Client: The target is an acyl carrier protein from Lysinibacillus, and the binder is a nanobody.

Target sequence: MDNNIYEKILNILQEIRPDINFTSSEGLISNEILDSFDVITIISLIMEEFLIKIDVDDITPEYFDSVTNIVTLVQKNINHG

Starting nanobody: QVQLVESGGGLVQAGGSLRLSCVVSGSIFGDYIMGWYRQAPGKQRELVAAIFSDGTTEYVDSVKGRFTISKDNAKKTVYLQMNSLKPEDTADYFCNLLIFPEMVELVWGQGTQVTVSS

Predicted starting complex, target first:
Amino acid sequence: MDNNIYEKILNILQEIRPDINFTSSEGLISNEILDSFDVITIISLIMEEFLIKIDVDDITPEYFDSVTNIVTLVQKNINHG
Amino acid sequence: QVQLVESGGGLVQAGGSLRLSCVVSGSIFGDYIMGWYRQAPGKQRELVAAIFSDGTTEYVDSVKGRFTISKDNAKKTVYLQMNSLKPEDTADYFCNLLIFPEMVELVWGQGTQVTVSS
Repeated sequence: MDNNIYEKILNILQEIRPDINFTSSEGLISNEILDSFDVITIISLIMEEFLIKIDVDDITPEYFDSVTNIVTLVQKNINHG
Repeated sequence: QVQLVESGGGLVQAGGSLRLSCVVSGSIFGDYIMGWYRQAPGKQRELVAAIFSDGTTEYVDSVKGRFTISKDNAKKTVYLQMNSLKPEDTADYFCNLLIFPEMVELVWGQGTQVTVSS
């Protein structure tokens, strides 16, 4: 369920960075809100949570720049796994 | 086919040291990131140190200067040397591996418990 995916990703992000309000934030990468350590953690946790593999070509700043884009990344890759 | 096995955890007094090992079985092709994560009860796993295939290392601020991640390619082993341990370092420690072929692959180990007593 799409709302279920959004909620799970939001929960993951809020646990990683409880200091950030992800429901109102844009430019997570382009405004340097998340660092490389955060992105590595996000990749590992979403792959575990959703039991997916991610196309290497999709590991881009654009996909991690908002919660919506991360949801899109996960949705795209659910059918690969 | 890649598997990770951690060892080296245990009980240690504050100020002490432990060296965790993560033995990799199987072959890795392409770029990768090895990470040490820790998880305290009721919390999400936290990445504490990472080593990249090119040898670059990164650390969370709370362990900088105390923990060192390193690798021995001949032994297919990644280490976490933990010095000046504090009670707040108490957690299950997990190694993981992200491999970047066409599809990203993720492997976790089973974990090793580190308990730091005051």

Where is the site?

Consultant: It spans a helical face of the target, from Ser36 to Glu48, and a loop from Lys53 to Ile59. Every structure and outcome here is computed, not measured in an assay. Numbering runs sequentially along each chain, with no antibody scheme.

Client: Rank F52Y plus L106R against the starting nanobody: which is predicted to bind more strongly?

Consultant: The starting design, by far, in the prediction. Its Phe52, in CDR2, rests on target Ile40, while Leu106, in CDR3, lies against target Ser44, Met47 and Glu48. The variant has no reliable pose. A long, charged arginine may suit the leucine's spot poorly, but the replacements come together, so blame is uncertain.

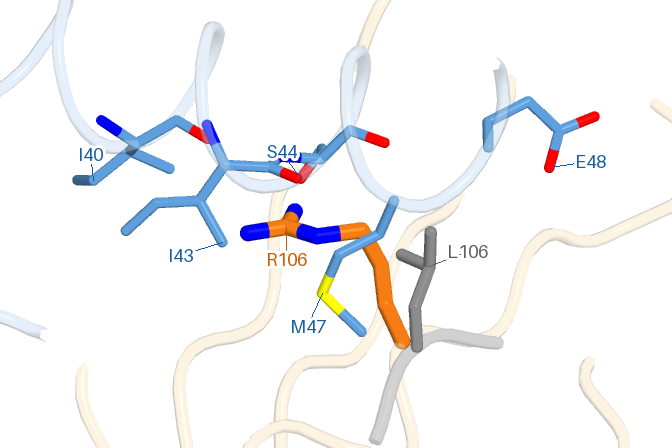
L106R laid onto the earlier pose near target Ser44, Met47 and Glu48, with the old side chain gray, the new orange and target residues blue. Here and below, any dashes link polar atoms that lie close in one sampled model; the text goes by what most predictions agree on, which may be fewer bonds.

Client: How does F29S with F52Y change predicted affinity?

Consultant: It probably raises it, and this becomes the current lead. Position 29, in CDR1, makes no lasting contact either way, and Tyr52 only grazes target Ser36 and Ile40. The contacts don't explain the gain, though tolerance of tyrosine here points to arginine as the earlier problem.

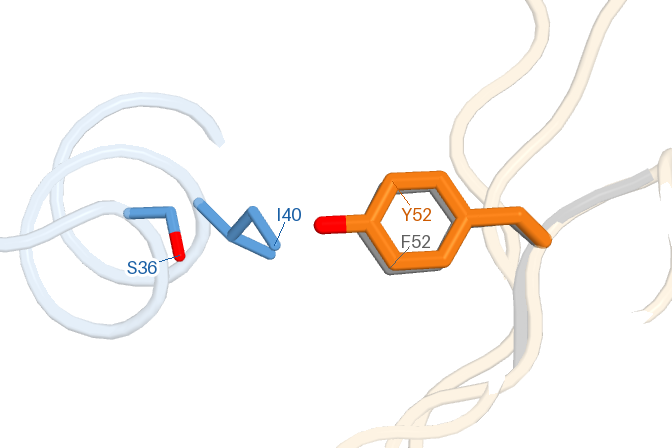
F52Y beside target Ser36 and Ile40.

Client: Determine whether binding rises after E58R.

Consultant: No, predicted binding falls sharply. Glu58, in CDR2, hydrogen-bonds to target Ser36 and leans on Phe37. With arginine, no convincing pose emerges, perhaps because it cannot accept that hydrogen bond.

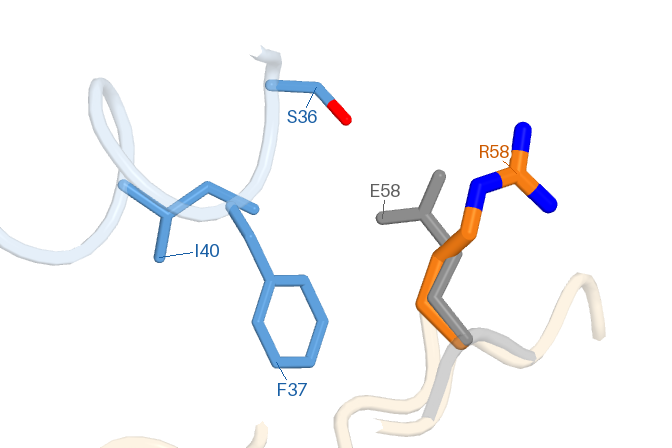
E58R overlaid on the earlier pose near target Ser36, Phe37 and Ile40.

Client: Can I order P101G without worrying about losing binding?

Consultant: Yes, predicted binding improves greatly, making this the current lead. Both proline and glycine at this CDR3 position just brush target Val56. However, the binder's Phe100 now packs against Val56, and its Val60 against target Phe37. Glycine's flexibility may let the loop settle better.

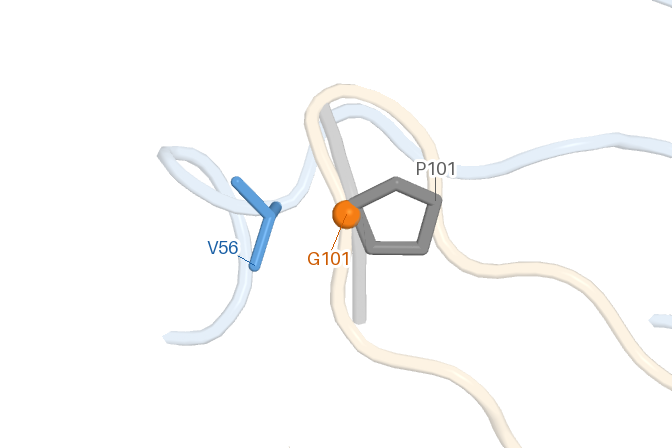
P101G near target Val56.

Client: Is A50P with Y52N likely to harm binding?

Consultant: No, it is predicted to be neutral, so the lead stays. In CDR2, Pro50 presses on target Phe37 and Ile40, which alanine hardly reaches. Asn52 gives up the contact tyrosine makes with Ile40 in the current lead, and the binder's Tyr37 loses its hydrogen bond to target Ser44. Gains and losses may cancel.

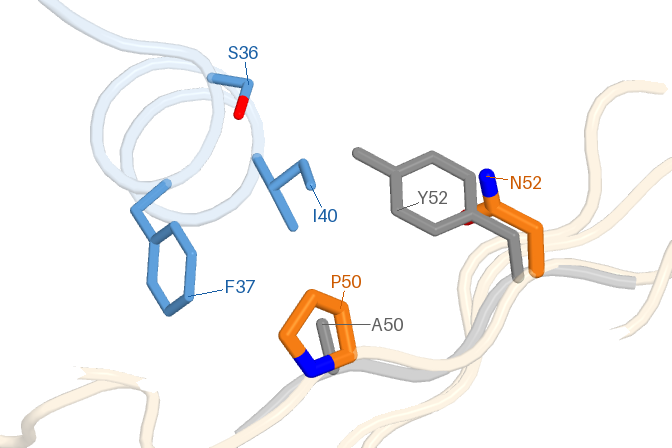
A50P and Y52N with target Ser36, Phe37 and Ile40.

Client: Choose one label for Y59S: beneficial, detrimental or neutral.

Consultant: Neutral, as modelled, and it isn't kept. Either side chain at this CDR2 position only skims target Phe37, so the ring seems dispensable. New contacts from binder Tyr37 to target Thr41 and binder Ala50 to target Phe37 bring no evident benefit.

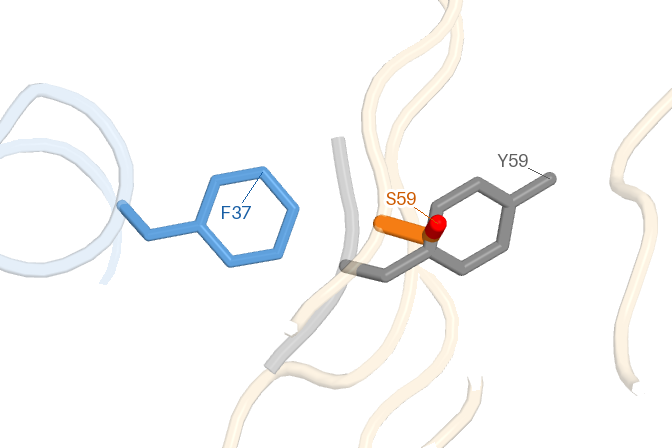
Y59S near target Phe37.

Client: Which is predicted to bind more strongly, L98G or the current lead?

Consultant: The lead appears much stronger in the prediction. Leu98, in CDR3, packs against target Ile43, and with glycine the complex has no dependable pose. Removing the side chain probably leaves a hydrophobic gap and may loosen the loop.

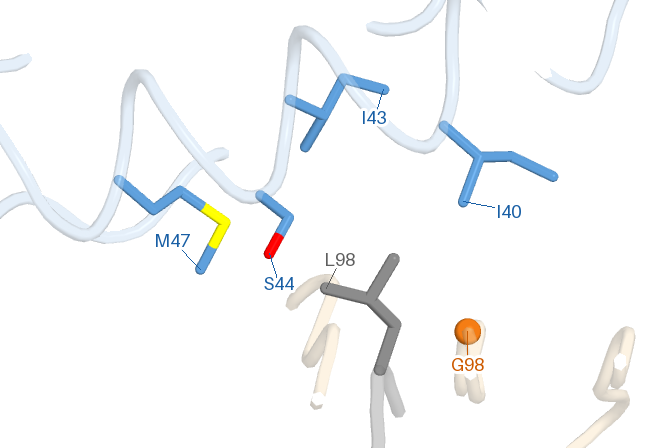
L98G among target Ile40, Ile43, Ser44 and Met47.

Client: What do M34V and T56S together do to computed affinity?

Consultant: They probably leave it unchanged, and neither is carried forward. Position 34 in CDR1 and position 56 in CDR2 make no steady contact with the target before or after, which fits that result.

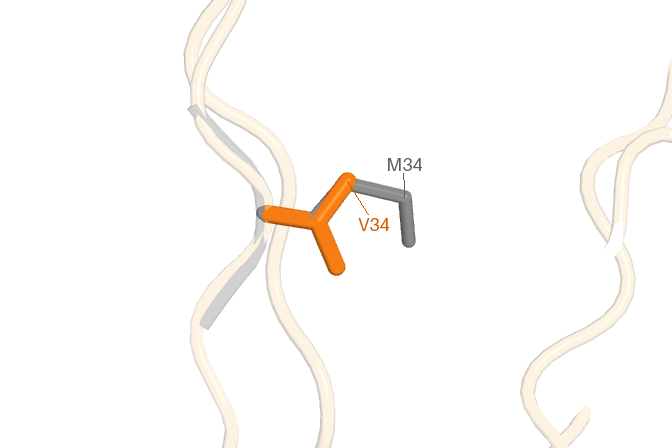
M34V, with no target residue close enough to draw.

Client: Does binding rise after I33V plus L106S?

Consultant: No, it is predicted to fall steeply. In CDR1, Val33 keeps isoleucine's contact with target Ile40. Ser106 keeps only target Met47, losing Ser44 and Glu48. That makes the small, polar serine the likelier cause, although the pair doesn't isolate it.

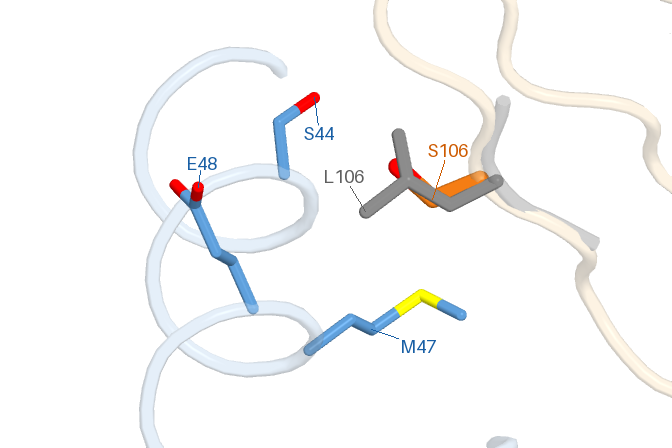
L106S with target Ser44, Met47 and Glu48.

Client: Can I safely order E102M with M103H?

Consultant: No, binding is expected to drop. CDR3 position 102 holds target Val56 through a backbone hydrogen bond, which survives. Met103 lies across target Lys53, Ile54, Asp55 and His80, whereas histidine misses His80. Either that shorter reach or the loss of glutamate's charge could matter.

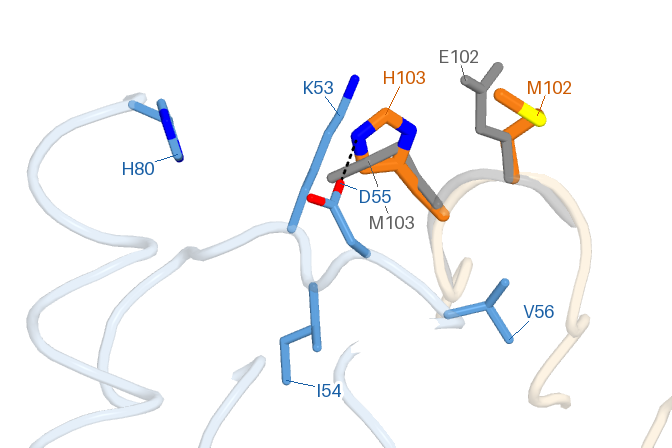
M103H and E102M beside target Lys53 through Val56 and His80.

Client: Are Y52F and M103I likely to be harmful together?

Consultant: No, they are modelled as neutral, and the lead stands. Phe52 sits on target Ile40 as tyrosine does. Ile103 keeps target Lys53 and Asp55 but drops Ile54 and His80, so methionine's full reach seems not to be essential.

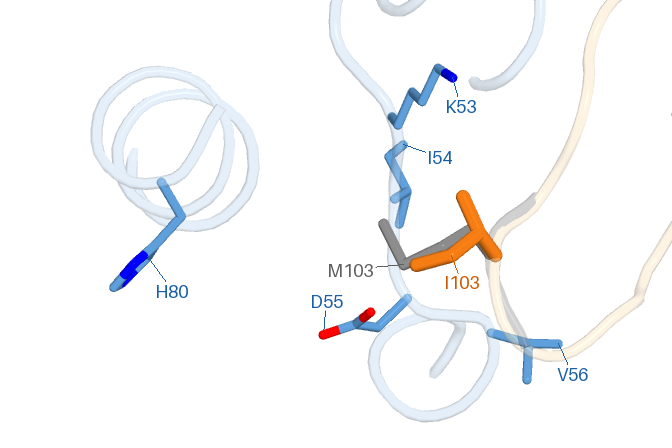
M103I beside target Lys53 through Val56 and His80.

Client: Which label fits Y52H?

Consultant: Beneficial, by prediction, and it becomes the current lead. Histidine only grazes target Ile40, where tyrosine packs against it. A smaller, polar ring may sit more comfortably here, but the contacts alone don't account for the gain.

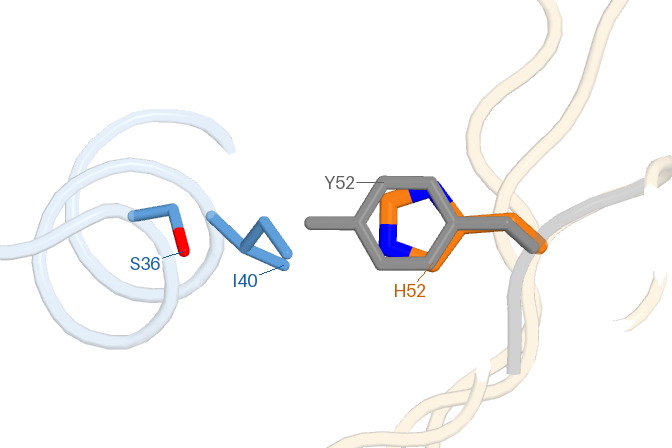
Y52H near target Ser36 and Ile40.

Client: Rank H52M plus L106I against the current lead.

Consultant: The lead is predicted to bind more strongly. Met52, like histidine, scarcely meets target Ile40. Ile106 holds target Ser44 and Met47 but loses Glu48, while binder Tyr37 gains packing on Ser44. Isoleucine's branching may fit less well, though either replacement could be responsible.

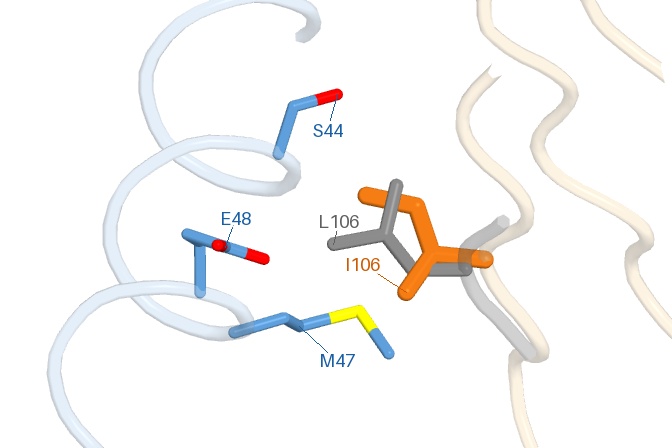
L106I with target Ser44, Met47 and Glu48.

Client: How does H52F change predicted affinity?

Consultant: It probably lowers it. Phenylalanine restores packing on target Ile40, yet the framework's Gln44 loses its hydrogen bond to the backbone of target Ile12. Closer contact at 52 may shift the binder at a cost elsewhere.

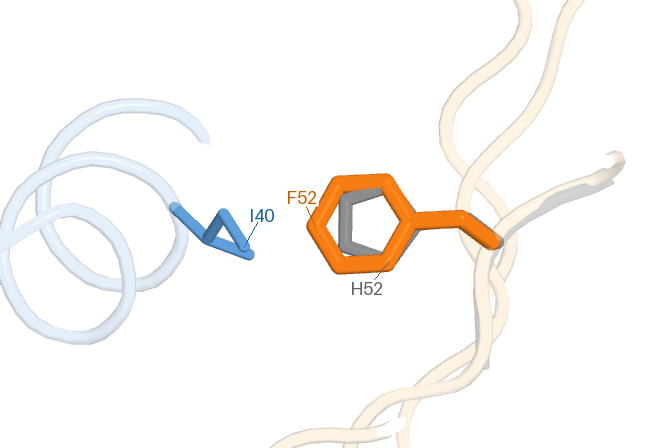
H52F beside target Ile40.

Client: Determine whether binding rises after V104A.

Consultant: No, computed binding falls. Val104, in CDR3, nestles among target Met47, Ile54, Val56 and Ile59. Alanine keeps the backbone hydrogen bond to Ile54 but no longer reaches Val56 or Ile59. Binder Leu98 picks up Met47 and Phe100 picks up Ile59, apparently without making up for the underfilled pocket.

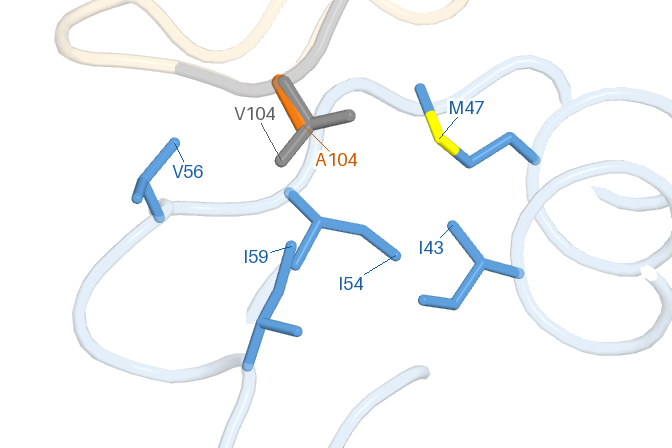
V104A among target Ile43, Met47, Ile54, Val56 and Ile59.

Client: Can I order F100W with M103L without losing binding?

Consultant: No, expect binding to drop. Trp100 adds target Ile59 to its Val56 contact, while Leu103 loses target Ile54. The binder's Val104 also loses packing on Ile54 and Ile59, and its Gln44 loses the bond to Ile12. The larger ring may crowd valine out, though leucine could contribute.

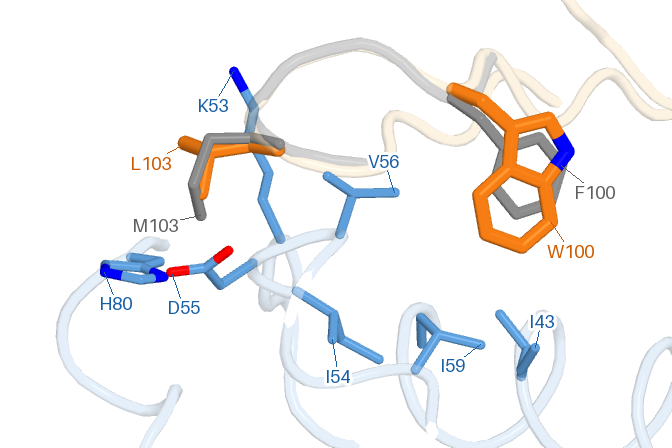
M103L and F100W with target Ile43, Lys53 through Val56, Ile59 and His80.

Client: Is V104G likely to be harmful?

Consultant: Yes, the predicted harm is severe, and no trustworthy pose remains. Glycine offers nothing to the hydrophobic pocket valine fills, and its flexibility may unsettle the backbone pairing with target Ile54.

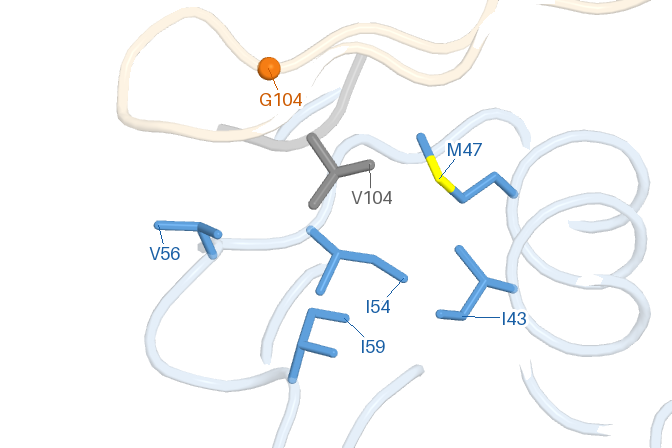
V104G placed on the earlier pose near target Met47, Ile54, Val56 and Ile59.

Client: Is L106P beneficial, detrimental or neutral?

Consultant: Detrimental, in the prediction. Of leucine's three target partners, proline keeps only Met47, and binder Leu98 comes away from target Ile43. The short, rigid ring probably covers less of the helix and may distort CDR3.

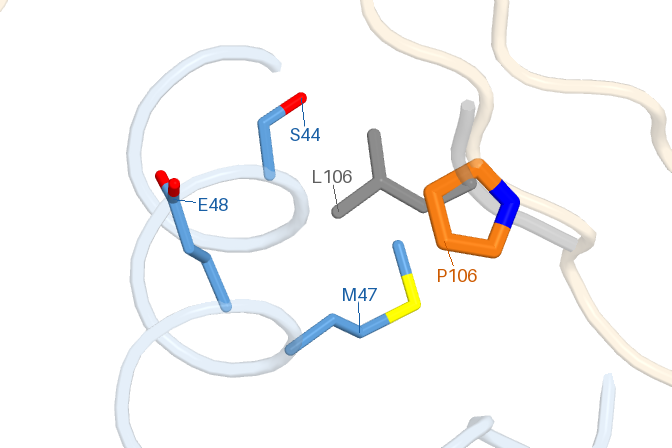
L106P with target Ser44, Met47 and Glu48.

Client: Rank I33D against the current lead.

Consultant: The lead appears stronger, as modelled. Binder Ile33 packs on target Ile40, which aspartate hardly touches. A charged group is probably a poor partner for that greasy side chain.

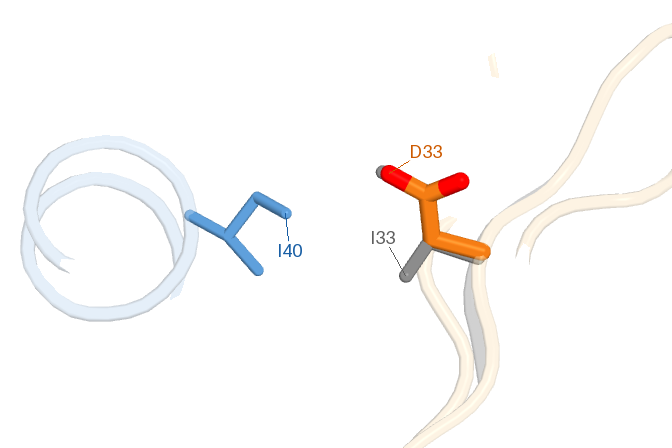
I33D beside target Ile40.

Client: Which design is best overall?

Consultant: The one carrying F29S, P101G and histidine at 52. It is predicted to bind far better than the start, with a confidently modelled interface.

Final sequence: QVQLVESGGGLVQAGGSLRLSCVVSGSISGDYIMGWYRQAPGKQRELVAAIHSDGTTEYVDSVKGRFTISKDNAKKTVYLQMNSLKPEDTADYFCNLLIFGEMVELVWGQGTQVTVSS

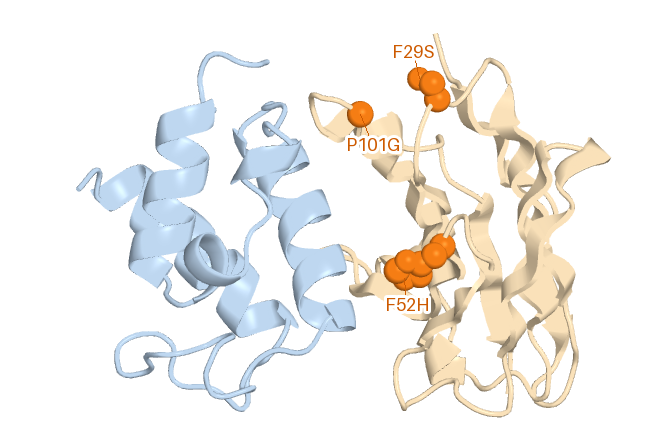
The final complex, with the target pale blue, the binder pale orange and side chains that differ from the start as orange spheres.

Client: What does this target want from a binder?

Consultant: The predictions favor well-fitted hydrophobic side chains: Val104 in the pocket of target Met47, Ile54, Val56 and Ile59, Leu98 on target Ile43, Leu106 on the helix around target Met47, and Ile33 on target Ile40. They also favor keeping Glu58 for target Ser36, and the backbone bonds from binder positions 102 and 104 to the target's loop. Glycine suits 101, and histidine does better at 52 than phenylalanine or tyrosine.

Binder positions 34, 56 and 59 look tolerant. The predictions argue against shrinking 98 or 104, putting aspartate at 33 or arginine at 58, and giving up leucine at 106.